Designing a minibinder for a FeoA-like protein

The site poses a problem of mixed chemistry: a binder must cover greasy side chains and pair with a strand's backbone, while accommodating the positively charged arginine and lysine nearby. The target is the ferrous iron transporter FeoA-like domain-containing protein of Helicobacter fennelliae. All structures and binding effects here are computed predictions, not measurements.

Target sequence: MQTPNTKNTALITLDKCKKNHRYTIASIAIPNESLRERFISMGITKGADFTLLYTSLKNLTYSIQINCSQIALRKNEAKLINVVEKLCPNTIKSSHK

Starting binder, 81 residues: SKLAAAQKIMNKVMKKRLKKLLDEADEEEEEEEGSELLIRFRQKADGKKITFEGTVENGKYKDSAKSIAKELNEEVAKELN

The two are predicted to dock like this:
Amino acid sequence: MQTPNTKNTALITLDKCKKNHRYTIASIAIPNESLRERFISMGITKGADFTLLYTSLKNLTYSIQINCSQIALRKNEAKLINVVEKLCPNTIKSSHK
Amino acid sequence: SKLAAAQKIMNKVMKKRLKKLLDEADEEEEEEEGSELLIRFRQKADGKKITFEGTVENGKYKDSAKSIAKELNEEVAKELN
Repeated sequence: MQTPNTKNTALITLDKCKKNHRYTIASIAIPNESLRERFISMGITKGADFTLLYTSLKNLTYSIQINCSQIALRKNEAKLINVVEKLCPNTIKSSHK
Repeated sequence: SKLAAAQKIMNKVMKKRLKKLLDEADEEEEEEEGSELLIRFRQKADGKKITFEGTVENGKYKDSAKSIAKELNEEVAKELN
């Protein structure tokens, strides 16, 4: 299906995500090694799928779900994470993993 | 399944308790350098039991994260373990 809604395949940062939509992490703008290690340990890596669950009162904190984890991030960290929305259902869930 | 049920409990507890913690953190708006809130609550299966581990980078929120994880583990144990 060819929709003109190409923004769903466009690269955005995590702080621009919509609640209850699914995304895949496309890249992370790593400012330093320490942050990279913390992101990796939390499961925040290229190729990870997540859902934005909710945000805090002033939208300074974002809660996402990756696999069986909920992770809360500051907006400054969310801006480092480039994502693409999962729009094409041709890869509908593989719960076999 | 037990895994799915545990996630349902987690989502319920987190929506209530974690959301409240995050809202309180926003109210403080102090610009602490490196004041990061990176918090994760991860489901673990340890043999037959399902438990949750909370990890927080900012020590300011360590006690709160522990309290939330404790409540989550108690609720899961009551319902599933």

Each step changes the template, meaning the best binder so far, and is judged against it.

1. Problem: What follows from glutamate in place of Asp26, in the binder's first helix? Solution: The design comes out behind in the prediction and is dropped. Aspartate hydrogen-bonds to the target's Ser56 and Thr61 and the backbone from Lys58 to Leu60. Glutamate, one carbon longer, gains the target's Leu57 backbone but loses Thr61 and Asn59, apparently a poor trade in this template.

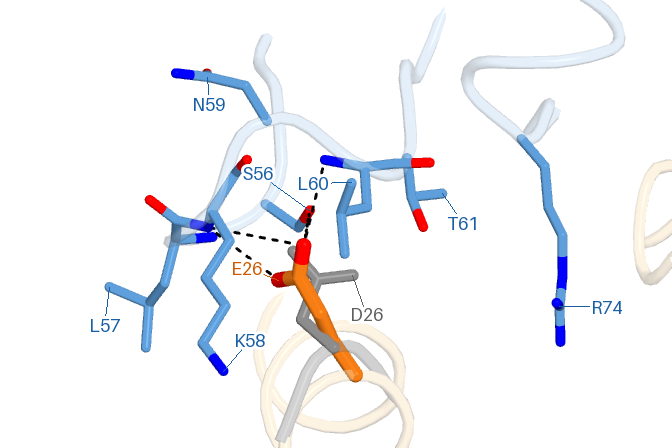
Glutamate in place of Asp26 beside target Ser56 to Thr61, with the old side chain gray, the new one orange and the target blue. The close-ups each come from a single predicted structure, whose polar contacts are dashed; the discussion ignores those that don't recur across predictions.

2. Problem: How does tyrosine fare in place of Glu57, in a binder loop? Solution: It is predicted to strengthen binding and enters the template. Glutamate forms a salt bridge with the target's Arg38. Tyrosine still lies against that arginine, while also covering the target's Met42 and hydrogen-bonding to Ser41. A ring with a polar tip seems to suit this partly greasy surface better than a charge.

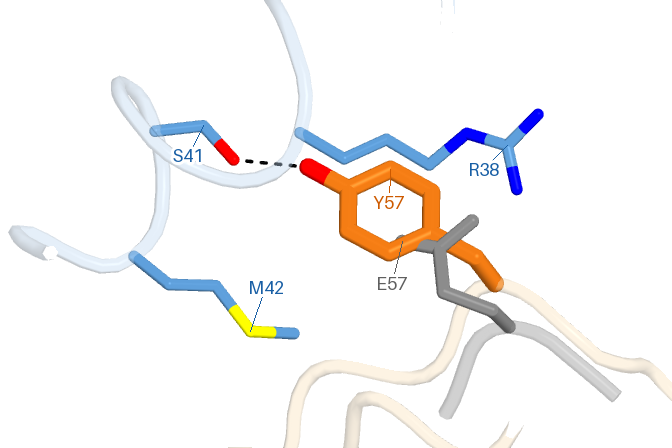
Tyrosine in place of Glu57, with target Arg38, Ser41 and Met42.

3. Problem: What about isoleucine in place of Leu38, just before the binder's first strand? Solution: Predicted binding weakens, so leucine stays. Both touch the target's Phe39, Met42, Leu73 and Glu77, but isoleucine loses contact with its Arg38 and a backbone hydrogen bond to Ala72. Branching close to the main chain may disturb the strand pairing.

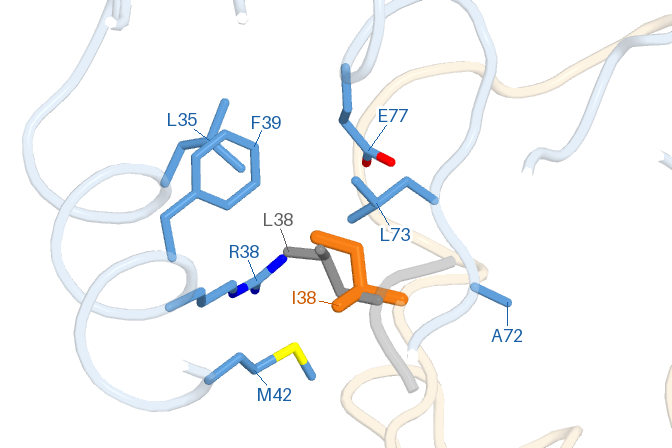
Isoleucine in place of Leu38, with target Arg38, Phe39, Met42 and Ala72.

4. Problem: What is the effect of tryptophan in place of Arg42, on the binder's first strand? Solution: The prediction puts it behind, and arginine is retained. Either side chain rests on the target's Ser69, so the large ring finds no new partner. Small gains and losses elsewhere do not clearly explain the result.

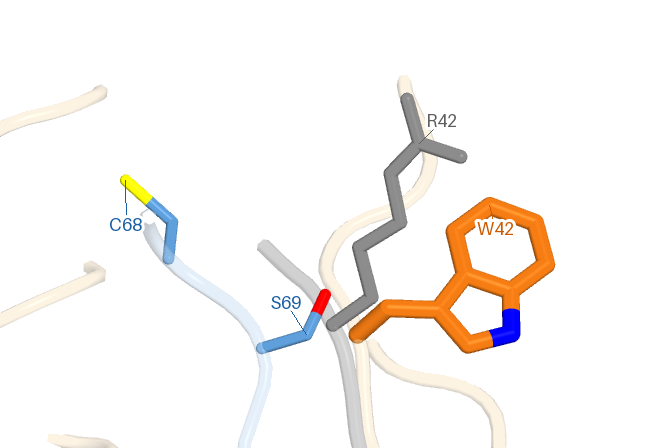
Tryptophan in place of Arg42, with target Cys68 and Ser69.

5. Problem: What happens with valine in place of Leu37, in the loop before that strand? Solution: This change is predicted to weaken binding and is discarded. Leucine nestles against the target's Thr61, Ala72, Leu73 and Arg74, with a backbone hydrogen bond to Glu77. Valine only grazes Ala72 and Leu73, and the binder's Leu22 also loses contacts. The shorter side chain probably leaves this patch underfilled.

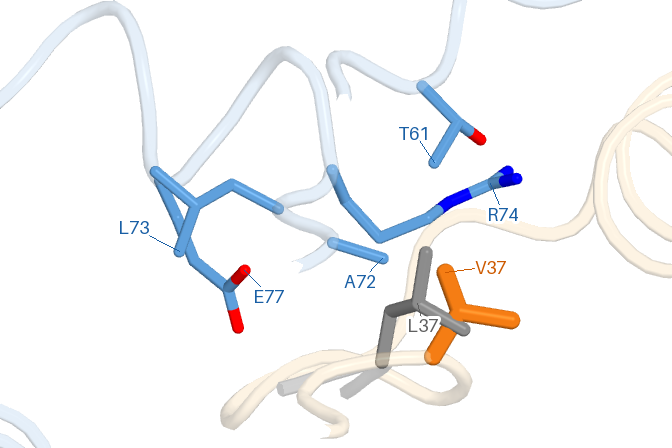
Valine in place of Leu37, with target Thr61, Ala72, Leu73 and Arg74.

6. Problem: How does the binder's first helix respond to alanine in place of Leu22? Solution: The variant falls behind in the prediction, leaving the template unchanged. Leucine spans the target's Tyr54, Thr61, Tyr62 and Ser63, and its backbone hydrogen-bonds to Thr61. Alanine keeps only the packing against Thr61, suggesting that a methyl group covers too little surface.

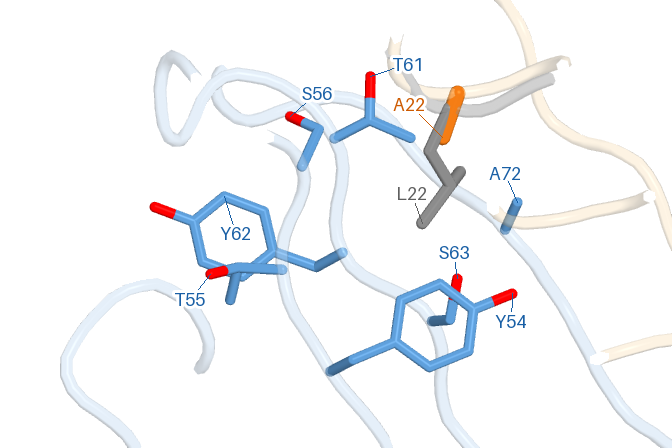
Alanine in place of Leu22, with target Tyr54 and Thr61 to Ser63.

7. Problem: And phenylalanine in place of the binder's Leu22? Solution: Weaker binding is predicted, so leucine remains. The ring reaches the target's Thr55 and Ser56 but gives up Tyr54, Ser63 and the backbone bond to Thr61. Shape, and not simply greasy bulk, appears to matter here.

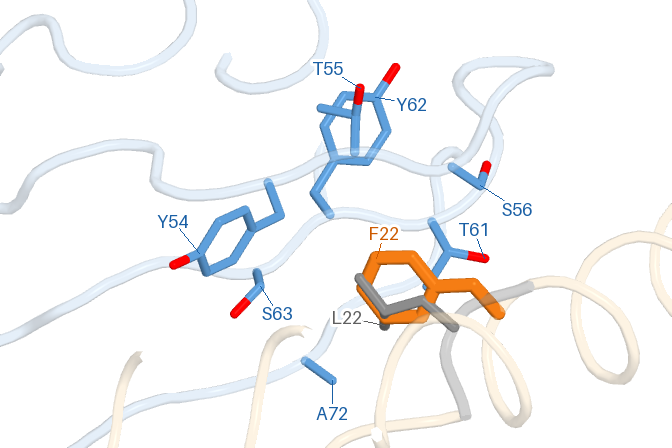
Phenylalanine in place of Leu22, with target Tyr54 to Ser56 and Thr61 to Ser63.

8. Problem: What comes of glutamate in place of Ser35, in the loop after the binder's first helix? Solution: It comes out ahead in the prediction and joins the template. Both residues hydrogen-bond through their backbone to the target's Arg74, so direct contacts do not explain the gain. Negative charge near that arginine may help, although no new salt bridge appears.

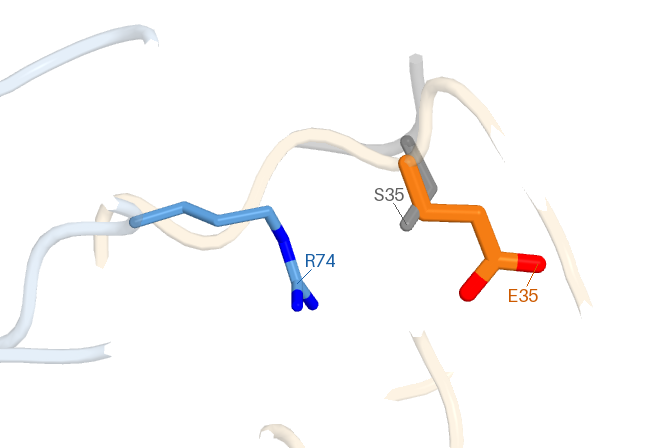
Glutamate in place of Ser35, with target Arg74.

9. Problem: What does phenylalanine do in place of Lys15, in the binder's first helix? Solution: Predicted binding is about level, and the template keeps lysine. Lysine merely brushes the target's Tyr54, and phenylalanine has no lasting contact. The position seems too peripheral to use a ring.

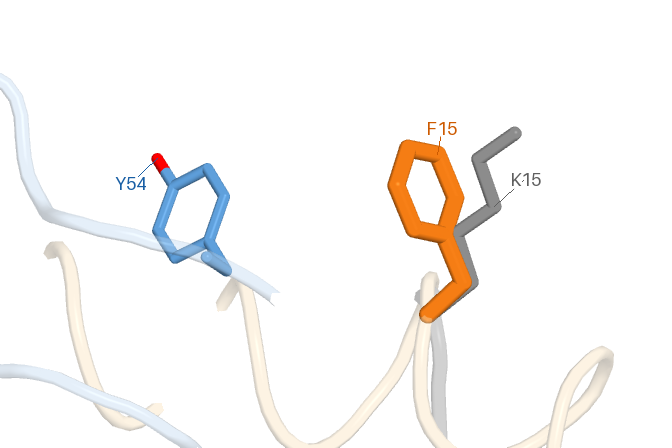
Phenylalanine in place of Lys15, with target Tyr54.

10. Problem: How does isoleucine perform in place of Leu18, one turn further along? Solution: The prediction hardly moves, so the change is not adopted. Leucine lightly touches the target's Ser63, Gln70 and Ala72, while isoleucine settles against Ser63. These equally sized side chains appear interchangeable here.

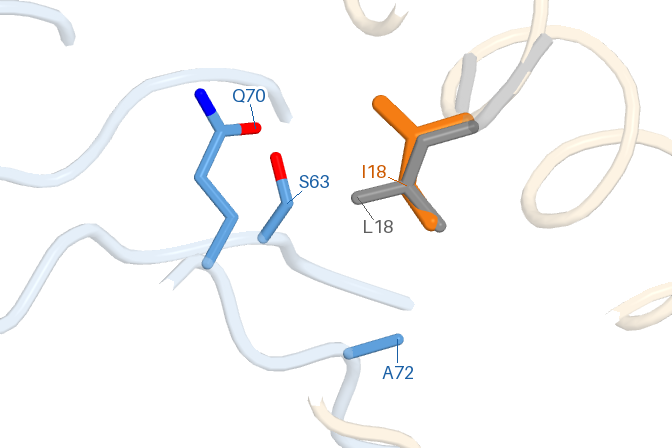
Isoleucine in place of Leu18, with target Ser63, Gln70 and Ala72.

11. Problem: With Glu35 now in the binder, what does valine do in place of Leu37? Solution: It again trails in the prediction and is set aside. Valine touches the target's Thr61 and Arg74 but lacks leucine's contacts with Ala72, Leu73 and Glu77. The binder's Leu22 once more loses the target's Tyr62 and Ser63, suggesting that the two leucines support each other.

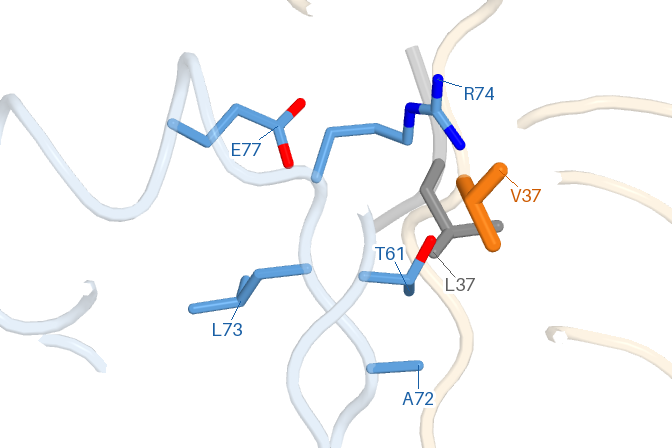
Valine in place of Leu37, with target Thr61, Ala72 to Arg74 and Glu77.

12. Problem: What results from glycine in place of Glu36, in the same binder loop? Solution: Binding is predicted to weaken sharply, and glutamate stays. Glutamate forms a salt bridge with the target's Arg38, despite lying near the like-charged Glu77. Glycine removes both interactions and scarcely touches the target. The lost bridge, perhaps with a floppier loop, likely outweighs any relief from repulsion.

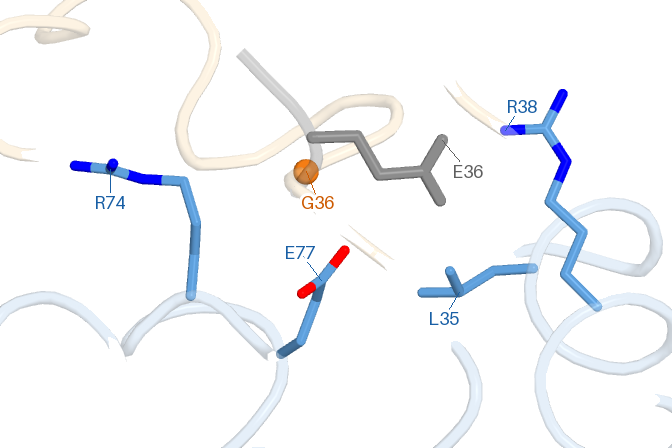
Glycine in place of Glu36, with target Arg38, Arg74 and Glu77.

13. Problem: How does aspartate fare in place of the binder's Leu37? Solution: It comes out far behind in the prediction and is rejected. None of leucine's contacts persists, even with the target's positively charged Arg74, and the binder's Leu22 loses contacts too. Burying a short, charged side chain against the target's Ala72 and Leu73 is probably too costly.

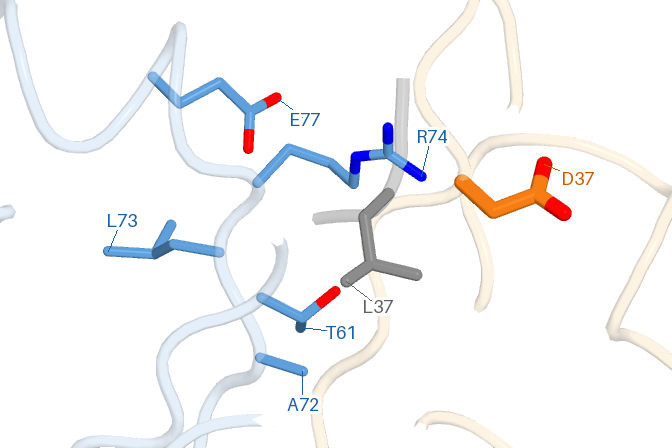
Aspartate in place of Leu37, with target Ala72, Leu73 and Arg74.

14. Problem: What about leucine in place of Ile39, on the binder's first strand? Solution: Predicted binding declines, so isoleucine is kept. Leucine preserves the backbone bond to the target's Ala72 and even adds packing there, so the contacts offer no explanation. Isoleucine's stronger preference for strands may be the reason.

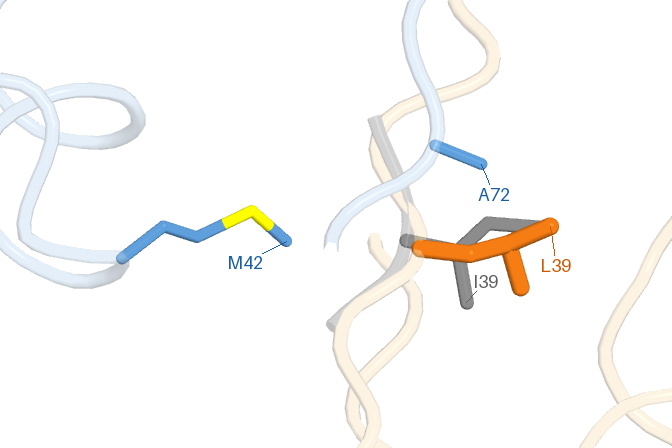
Leucine in place of Ile39, with target Met42 and Ala72.

15. Problem: What happens to the binder with both tyrosine in place of Leu22 and valine in place of loop residue Glu29? Solution: The pair is predicted to weaken binding greatly, and neither is kept. Tyrosine picks up the target's Thr55, Ser56 and Ala72 but loses Tyr62, Ser63 and the backbone bond to Thr61. Valine still touches the target's Arg74 but cannot form glutamate's salt bridge. Either loss could matter, and their shares cannot be separated.

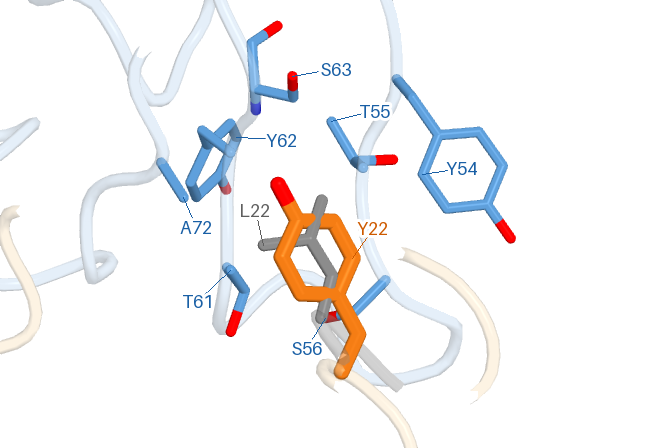
Tyrosine in place of Leu22, with target Tyr54 to Ser56 and Thr61 to Ser63.

16. Problem: In a binder that now carries Tyr57 and Glu35, what does glutamate do in place of Asp26? Solution: This time it comes out ahead in the prediction and enters the template. Here aspartate already lacks the bonds to the target's Thr61 and Asn59 that were lost in step 1. Glutamate keeps the target's Ser56, Lys58 and Leu60 and adds the Asn59 backbone. The preferred length apparently depends on how the surrounding binder sits.

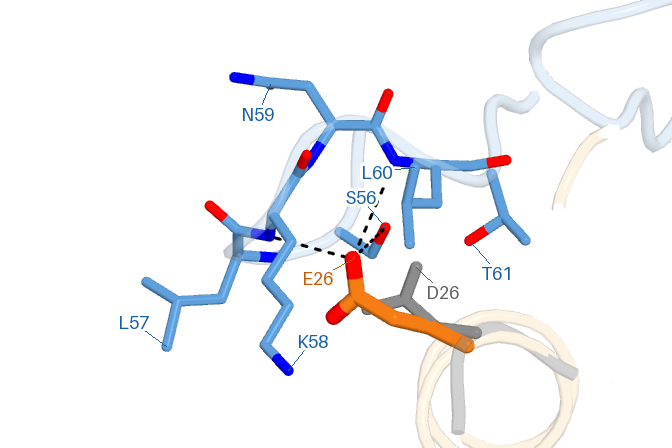
Glutamate in place of Asp26, with target Ser56, Lys58, Asn59 and Leu60.

17. Problem: What follows from alanine in place of the binder's Leu37? Solution: A large loss of binding is predicted, and leucine stays. Its broad packing shrinks to faint contact with the target's Ala72 and Arg74, and the backbone bond to Glu77 disappears. As with valine, the patch probably goes unfilled.

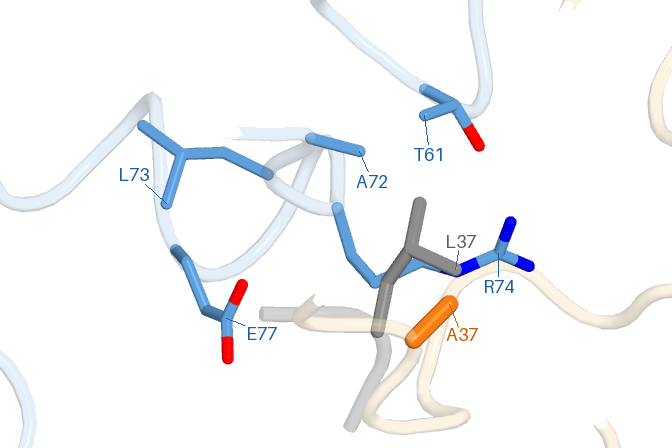
Alanine in place of Leu37, with target Ala72, Arg74 and Glu77.

18. Problem: What is the joint effect of isoleucine in place of Thr55, on the binder's second strand, and alanine in place of Glu75, in its second helix? Solution: Together they are predicted to strengthen binding, and both are kept. Like threonine, isoleucine lies against the target's Met42, but offers a fully nonpolar surface. Binder position 75 has no stable target contact either way, though alanine favors helices. Both could help, and neither can be credited alone.

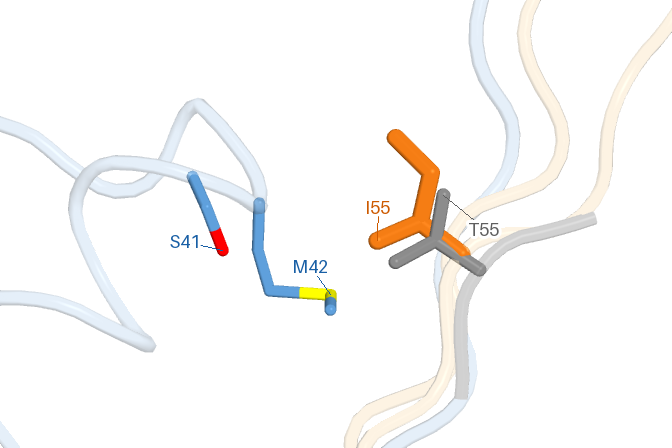
Isoleucine in place of Thr55, with target Ser41 and Met42.

The best design combines Glu26, Glu35, Ile55, Tyr57 and Ala75, and comes out far ahead of the start in the prediction, with a confidently modelled interface.

Final sequence: SKLAAAQKIMNKVMKKRLKKLLDEAEEEEEEEEGEELLIRFRQKADGKKITFEGIVYNGKYKDSAKSIAKELNEAVAKELN

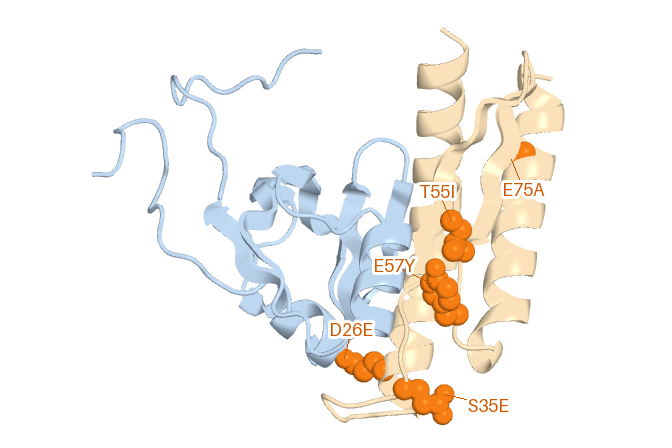
The final complex, target pale blue and binder pale orange, with side chains that differ from the start as orange spheres.

What does this target want? The predictions favor leucine at binder positions 22, 37 and 38, covering the target's surface around Thr61, Ala72 and Met42. They favor an Ile39-led binder strand pairing with the target's Ala72, Gln70 and Cys68, and tyrosine at binder position 57 against the target's Arg38, Ser41 and Met42.

Around this core, they favor acidic binder residues: Glu36 for the target's Arg38, Glu35 near its Arg74, and an acid at 26, of a length suited to the template, for its Ser56 to Leu60 loop. They weigh against shrinking or charging the binder's Leu37, putting alanine or a ring at 22 or glycine at 36, and swapping leucine and isoleucine at 38 or 39.